Biochemist: The target is antibiotic biosynthesis monooxygenase from Sebaldella.

Target sequence: MVVVTAKMFFNQGKLKEAENILKELIEKTNQEDGCIEYKSYLSNSSSDEIVIIEKWESQAHLDAHMKTKHFTELLPKIGEMCSKKTEISVYSPLI

Starting binder: YEEALREYRRFLARVRSVGAEDLARDVQDAIEAWKRGVREIREKFGEEEARRKIRKLTNFYEAVLVLLKARLRYILRQRQ

Co-folded model of the target and the binder:
């Protein structure tokens, strides 16, 4: 299992505009083979920040996710509404 | 843009040096898709707007690089 966190930082007021794009991304990603979990969370510690927490059955499933149309088309569109680059971290289960 | 692209090329060289051919192909495909996207932006928009859009596209590909680096680490661990 591979776990990914993707922190996204939105320009002031842009998160609400991005919500429909985020919904499509999440819906299509949850239909992918090997997607165990793909959910977005709003930060209560910083303004205009979210994190997407992802769980994939294997590295190969994550690799395939990166080639999908919803990855390659929607993420750049969301990125245009962000103030800085998405912060990506990749994990393996510890326990 | 040009610094980030240089990082991708350096990473591609490292991937090739350890024989990870499938990953090398994916890295090269990402570089080519990125360069195509930059070209299209420059053709469609004026200089100032293109610069802004290219910066956003660069941010996307920098995030992708983190994922590709994690894939290399996985591959190297499988070789024990």
């Amino acid at each position: 299992m591979v776990v990914v966190t993707a922190k996204m930082f939105f320009n002031q007021g842009k998160l609400k505009e991005a919500e429909n794009i985020l919904k499509e991304l999440i819906e299509k990603t949850n239909q992918e083979d090997g997607c165990i979990e793909y959910k977005s969370y709003l930060s209560n510690s910083s303004s205009d920040e979210i994190v997407i927490i992802e769980k994939w059955e294997s590295q190969a499933h994550l690799d395939a996710h990166m080639k999908t149309k919803h990855f390659t088309e929607l993420l750049p569109k969301i990125g245009e509404m962000c103030s800085k680059k998405t912060e990506i971290s990749v994990y393996s289960p510890l326990i | 843009y040009e610094e980030a692209l240089r990082e991708y090329r350096r990473f591609l060289a490292r991937v090739r040096s350890v024989g990870a051919e499938d990953l090398a192909r994916d890295v090269q495909d990402a570089i080519e898709a990125w360069k195509r996207g930059v070209r299209e932006i420059r053709e469609k928009f004026g200089e100032e707007e293109a610069r802004r859009k290219i910066r956003k596209l660069t941010n996307f590909y920098e995030a992708v690089l983190v994922l590709l680096k994690a894939r290399l680490r996985y591959i190297l661990r499988q070789r024990q």

Structural biologist: All structures and binding outcomes here are computed rather than measured.

Biochemist: How does predicted binding shift, if at all, with Tyr74Phe in the binder?

Structural biologist: It hardly shifts, so the starting design stays. Either ring, on the binder's third helix, rests against target Gln59, suggesting the hydroxyl adds little.

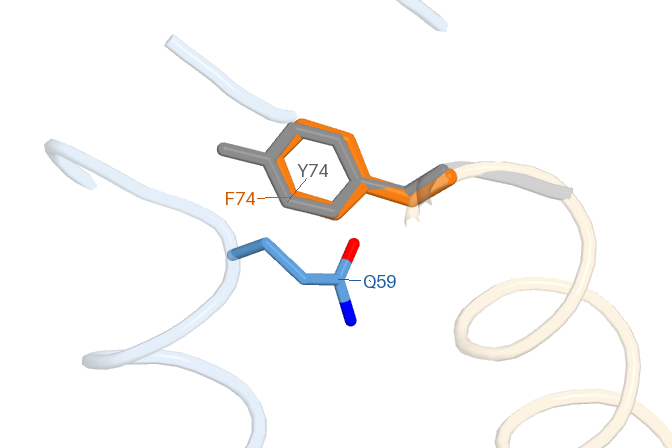
Tyr74Phe beside target Gln59, with the old side chain gray, the new one orange and target residues blue. Each close-up shows one of several predicted models, with close polar atoms joined by dashes; some don't hold up in repeat predictions, and the text doesn't count them.

Biochemist: Does Lys53Tyr with Val64Ala improve binding?

Structural biologist: No, predicted binding is worse, and both are dropped. On the third helix, Tyr53 still meets target Glu80 but lacks lysine's charge for a salt bridge, while Ala64 loses valine's contact with target Phe71. Either loss could matter.

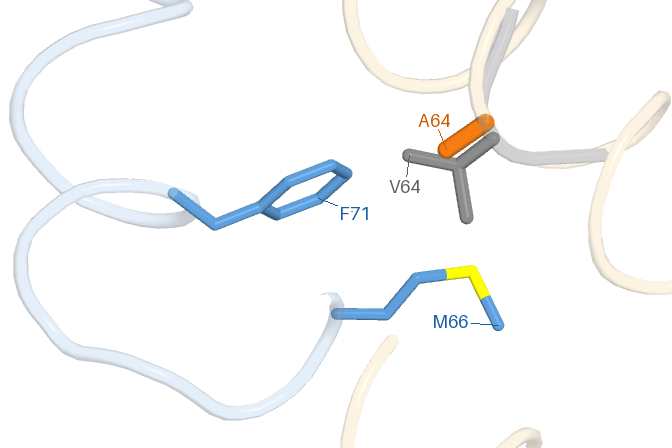
Val64Ala with target Met66 and Phe71.

Biochemist: What's Lys56Gly likely to do to binding?

Structural biologist: Likely enhance it, making this the current lead. Lys56 lies against target Glu80 and hydrogen-bonds to the backbone of Cys82 in a loop; glycine only grazes that area. But binder Arg52 gains a salt bridge to Glu80, and binder Leu57 and Asn59 reach target Pro76 and Gly79. Removing the side chain may let the helices settle closer.

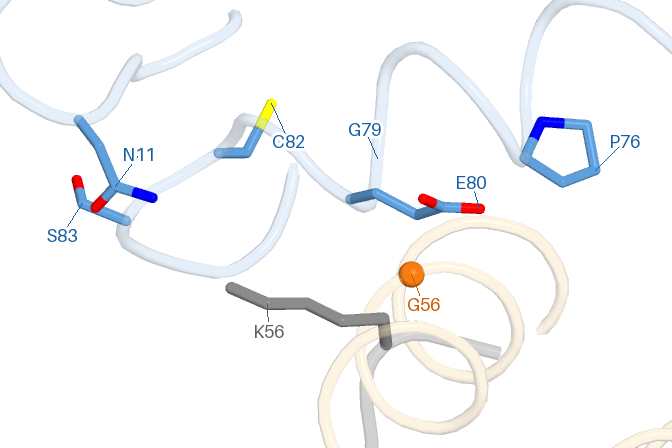
Lys56Gly with target Pro76, Gly79, Glu80 and Cys82.

Biochemist: Is it true that Lys44Glu would leave binding unaffected?

Structural biologist: Yes, essentially unaffected in the prediction, and it isn't kept. Neither charge at this second-helix position makes lasting contact with the target.

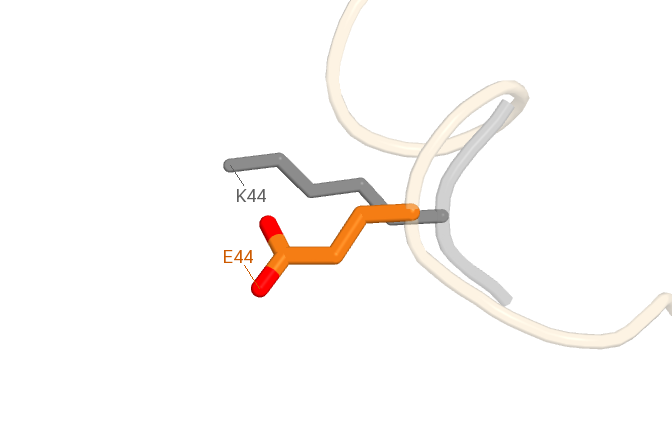
Lys44Glu, with no target residue close enough to draw.

Biochemist: With Asp26Val and Leu67Thr, would the complex be more or less stable?

Structural biologist: Far less stable, by prediction, so both are discarded. In the current lead, second-helix Asp26 pairs with target Lys67, and third-helix Leu67 nestles against target Met66 and Ile88. The variant has no reliable modelled placement. Losing a charge pair and putting a small polar residue against a hydrophobic patch could both contribute.

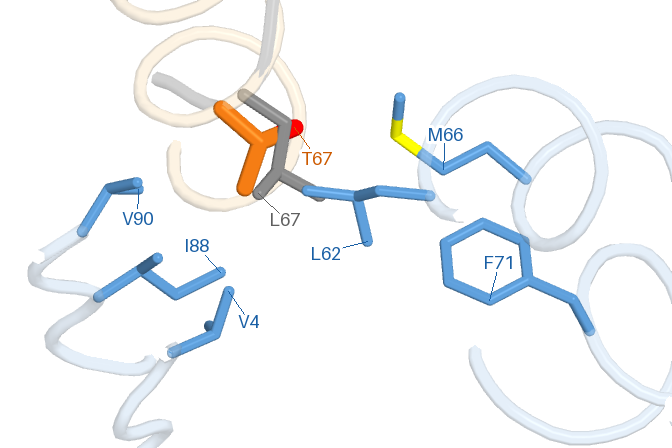
Leu67Thr with target Val4, Met66, Phe71 and Ile88.

Biochemist: How does predicted binding shift with Tyr74Phe, now alongside Gly56?

Structural biologist: It doesn't appreciably, and tyrosine stays. Both rings again lean on target Gln59.

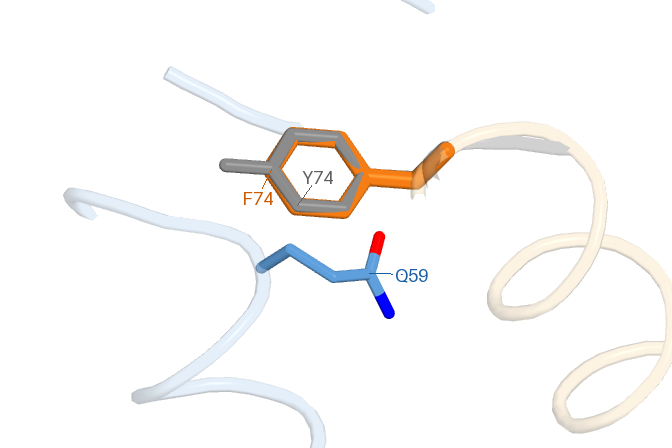
Tyr74Phe with target Gln59.

Biochemist: Does Asp26Tyr improve binding?

Structural biologist: No, it worsens predicted binding, so aspartate stays. Tyrosine touches target Met66 and Lys67 but gives up the salt bridge to Lys67. Binder Arg52 also loses target Glu80, and binder Asn59 loses target Gly79 and its backbone bond to Lys84. The bulky ring may nudge the whole binder.

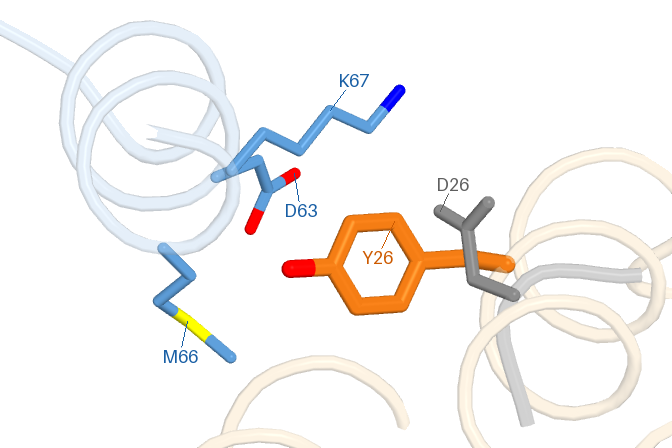
Asp26Tyr with target Asp63, Met66 and Lys67.

Biochemist: What are Gly56Leu and Leu57Trp likely to do together?

Structural biologist: Likely diminish binding, so neither is kept. Leu56 reaches target Glu80, but Trp57 loses leucine's contact with target Pro76, and binder Arg52 and Lys53 both lose their salt bridges to Glu80. The added hydrophobic bulk seems ill suited to this charged spot.

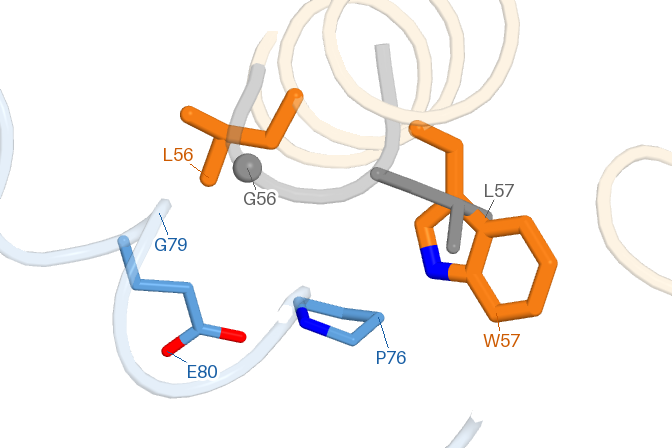
Gly56Leu and Leu57Trp with target Pro76, Gly79 and Glu80.

Biochemist: Would Asp22Glu with Gly56Lys leave binding unaffected?

Structural biologist: No, predicted binding drops, and the current lead stands. Second-helix position 22 has no stable target contact either way. Lys56 regains target Glu80 and Cys82, but the contacts that binder Arg52, Leu57 and Asn59 gained with glycine vanish. That reversal probably explains the drop.

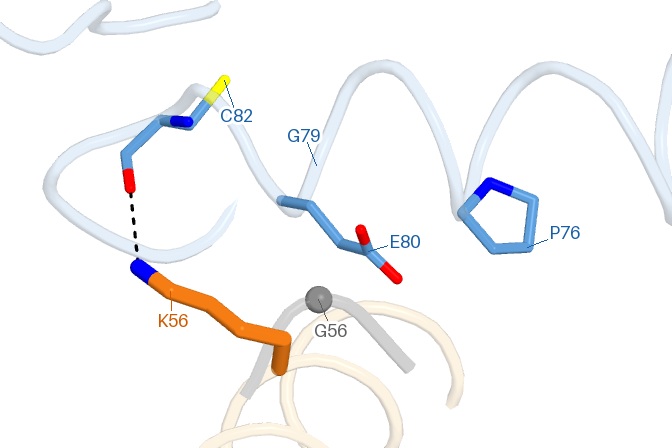
Gly56Lys with target Pro76, Gly79, Glu80 and Cys82.

Biochemist: If Lys53Arg and Leu67Val went in, would the complex be more or less stable?

Structural biologist: Less stable, as modelled, so both are set aside. Arg53 keeps the charge yet only brushes target Glu80, losing the salt bridge. The shorter Val67 keeps target Met66 but trades Ile88, on a strand, for Leu62. Reach and shape may matter at either position.

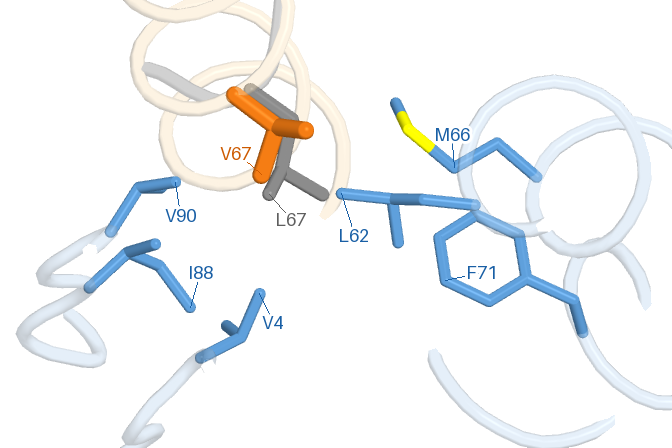
Leu67Val with target Leu62, Met66, Phe71 and Ile88.

Biochemist: How does predicted binding shift with Asn59Asp and Phe60Val?

Structural biologist: Sharply downward, and the pair is dropped. Third-helix Asn59 hydrogen-bonds to target Thr86 and the backbone of Lys84. Aspartate, lacking the amide donor, loses those bonds and just rests against target Lys85. Val60 keeps phenylalanine's contacts with target Phe71, Leu75 and Pro76 but loses Thr72. I suspect the hydrogen bonds, though neither change is isolated.

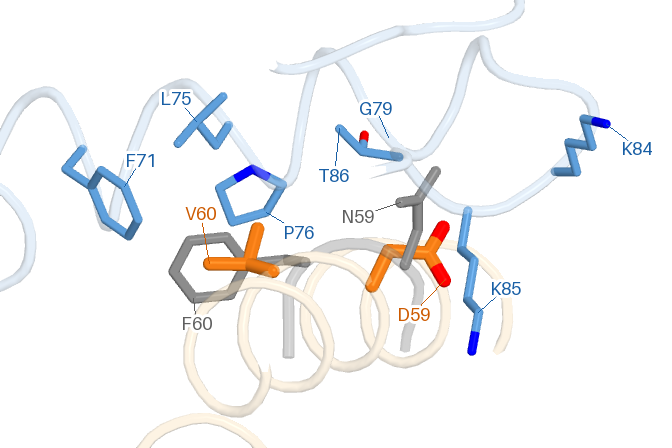
Phe60Val and Asn59Asp with target Phe71, Leu75, Pro76, Lys84, Lys85 and Thr86.

Biochemist: Does Ala33Arg improve binding?

Structural biologist: No, it's predicted to be roughly neutral, and isn't kept. Alanine on the second helix makes no regular target contact, and arginine only skims target Thr72, while binder Arg52 loses its salt bridge to target Glu80.

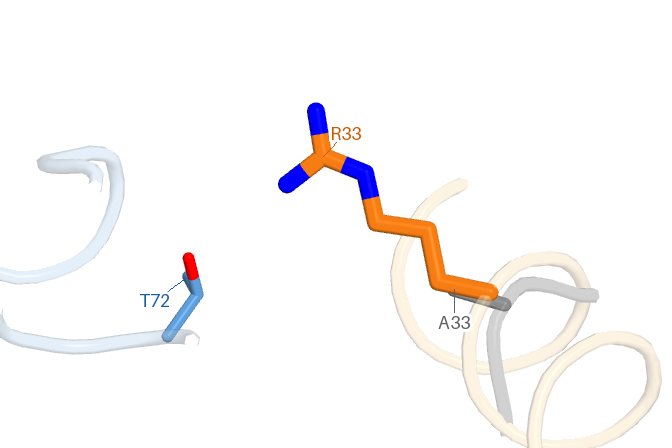
Ala33Arg with target Thr72.

Biochemist: What's Lys44Arg likely to do to binding?

Structural biologist: Likely nothing, so lysine stays. Neither side chain engages the target.

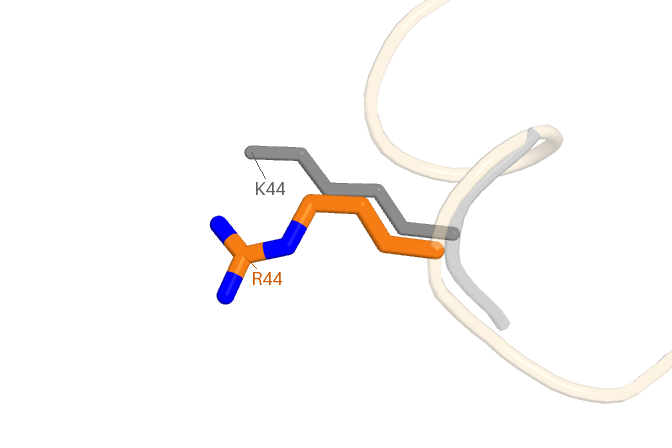
Lys44Arg, with no target residue near enough to show.

Biochemist: Is it true that Gly56Lys with Leu68Tyr would leave binding unaffected?

Structural biologist: No, predicted binding rises, and this becomes the current lead. Lys56 recovers its hydrogen bond to target Cys82, and third-helix Tyr68 replaces leucine against target Met66. Binder Ala63 gains target Thr86, while binder Leu57 and Asn59 lose contacts. Since lysine fares worse than glycine in the earlier variants, tyrosine is the likelier contributor, perhaps because aromatic rings suit methionine's sulfur, but it isn't tested alone.

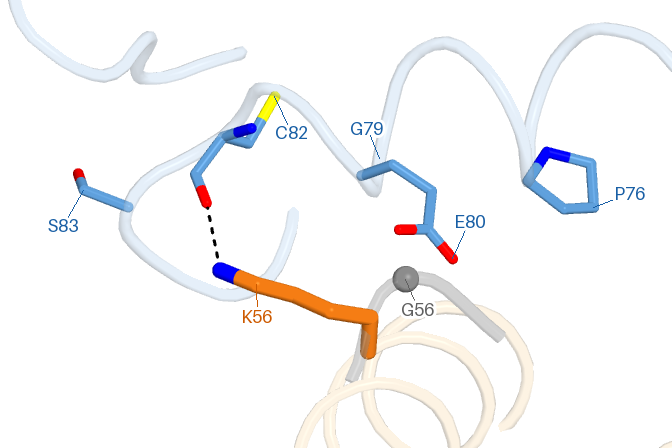
Gly56Lys with target Pro76, Gly79, Glu80, Cys82 and Ser83.

Biochemist: With Ala33Arg and Phe60Val together, would the complex be more or less stable?

Structural biologist: More stable, in the prediction, giving a new current lead. Arg33 now settles against target Thr72. Val60 keeps target Leu75 but gives up Phe71 and Pro76. Binder Leu57 regains Pro76 and binder Leu67 reaches target Val4, though binder Asp26 loses its salt bridge. The smaller valine may allow a closer fit, but neither change earns sole credit. Evidently valine is tolerated here, which casts further suspicion on Asn59Asp.

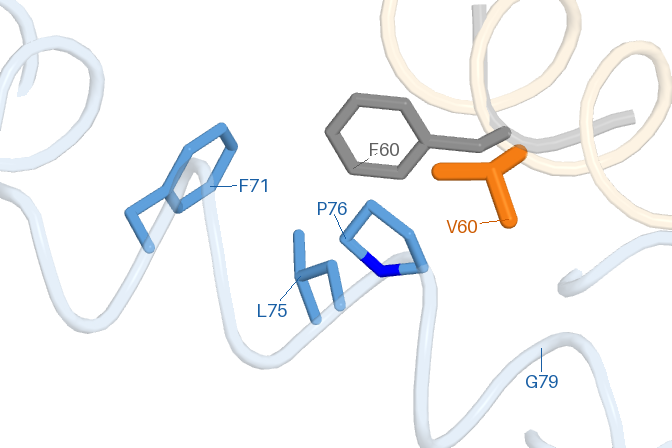
Phe60Val with target Phe71, Leu75, Pro76 and Gly79.

Biochemist: How does predicted binding shift with Val60Gln and Tyr74Phe?

Structural biologist: Downward, so neither is kept. Position 60 still touches target Leu75, and position 74 target Gln59, so the contacts alone don't explain it. With Tyr74Phe neutral earlier, the likelier cause is a polar glutamine against a hydrophobic surface.

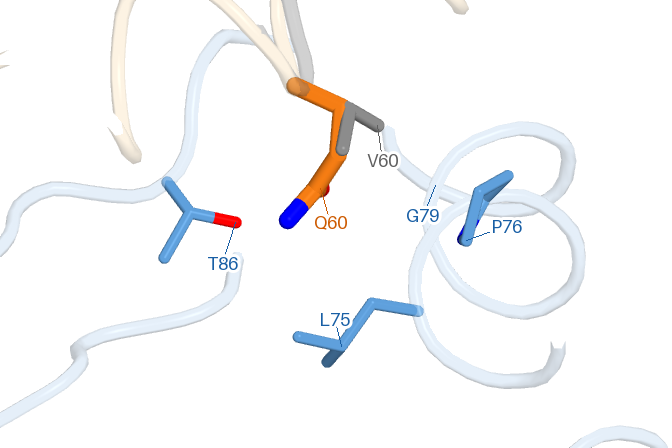
Val60Gln with target Leu75, Pro76, Gly79 and Thr86.

Biochemist: Does Arg71Asn improve binding?

Structural biologist: No, predicted binding is worse, and arginine stays. On the third helix, its salt bridge to target Asp63 gives way to a hydrogen bond and a contact with target Gln59. Binder Asp26 regains its salt bridge, but binder Leu67 loses target Phe71. A long, positive side chain seems to suit Asp63 better.

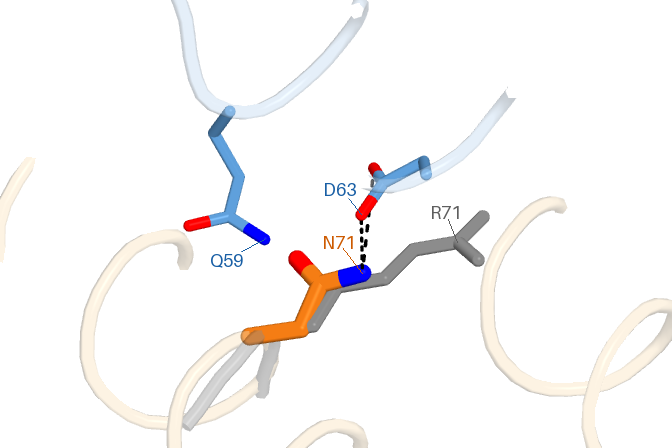
Arg71Asn with target Gln59 and Asp63.

Biochemist: Which design is best overall?

Structural biologist: The one carrying Ala33Arg, Phe60Val and Leu68Tyr, with Lys56 restored. Its predicted binding is far better than the starting design's, and its interface is modelled with confidence.

Final sequence: YEEALREYRRFLARVRSVGAEDLARDVQDAIERWKRGVREIREKFGEEEARRKIRKLTNVYEAVLVLYKARLRYILRQRQ

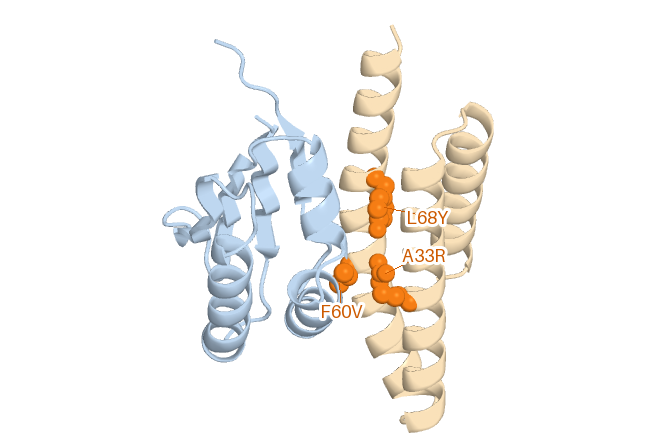
The final complex, with the target pale blue, the binder pale orange and side chains differing from the start as orange spheres.

Biochemist: What does this target want from a binder?

Structural biologist: The predictions favor a helix with a hydrophobic face. Binder Leu67 sits centrally against target Val4, Met66, Phe71 and Ile88. Around it, binder Leu57, Val60, Val64 and Tyr68 cover target Pro76, Leu75, Phe71 and Met66, while binder Ala63, Val66 and Ala70 meet the target strand bearing Ile88 and Val90.

At the edges they favor binder Lys53 and Arg71 opposite target Glu80 and Asp63, Asp26 near target Lys67, and Asn59 beside the loop around target Lys85. Glycine or lysine can serve at binder position 56, depending on the other changes, and Arg33 accompanies a gain only with Val60. Position 74 takes either ring, and position 44 either charge.

The predictions argue against tyrosine at 26 and asparagine at 71. From paired changes, they more tentatively discourage shrinking 64 or 67, replacing Lys53, hydrophobic bulk at 56 and 57, an acid at 59 and a polar side chain at 60.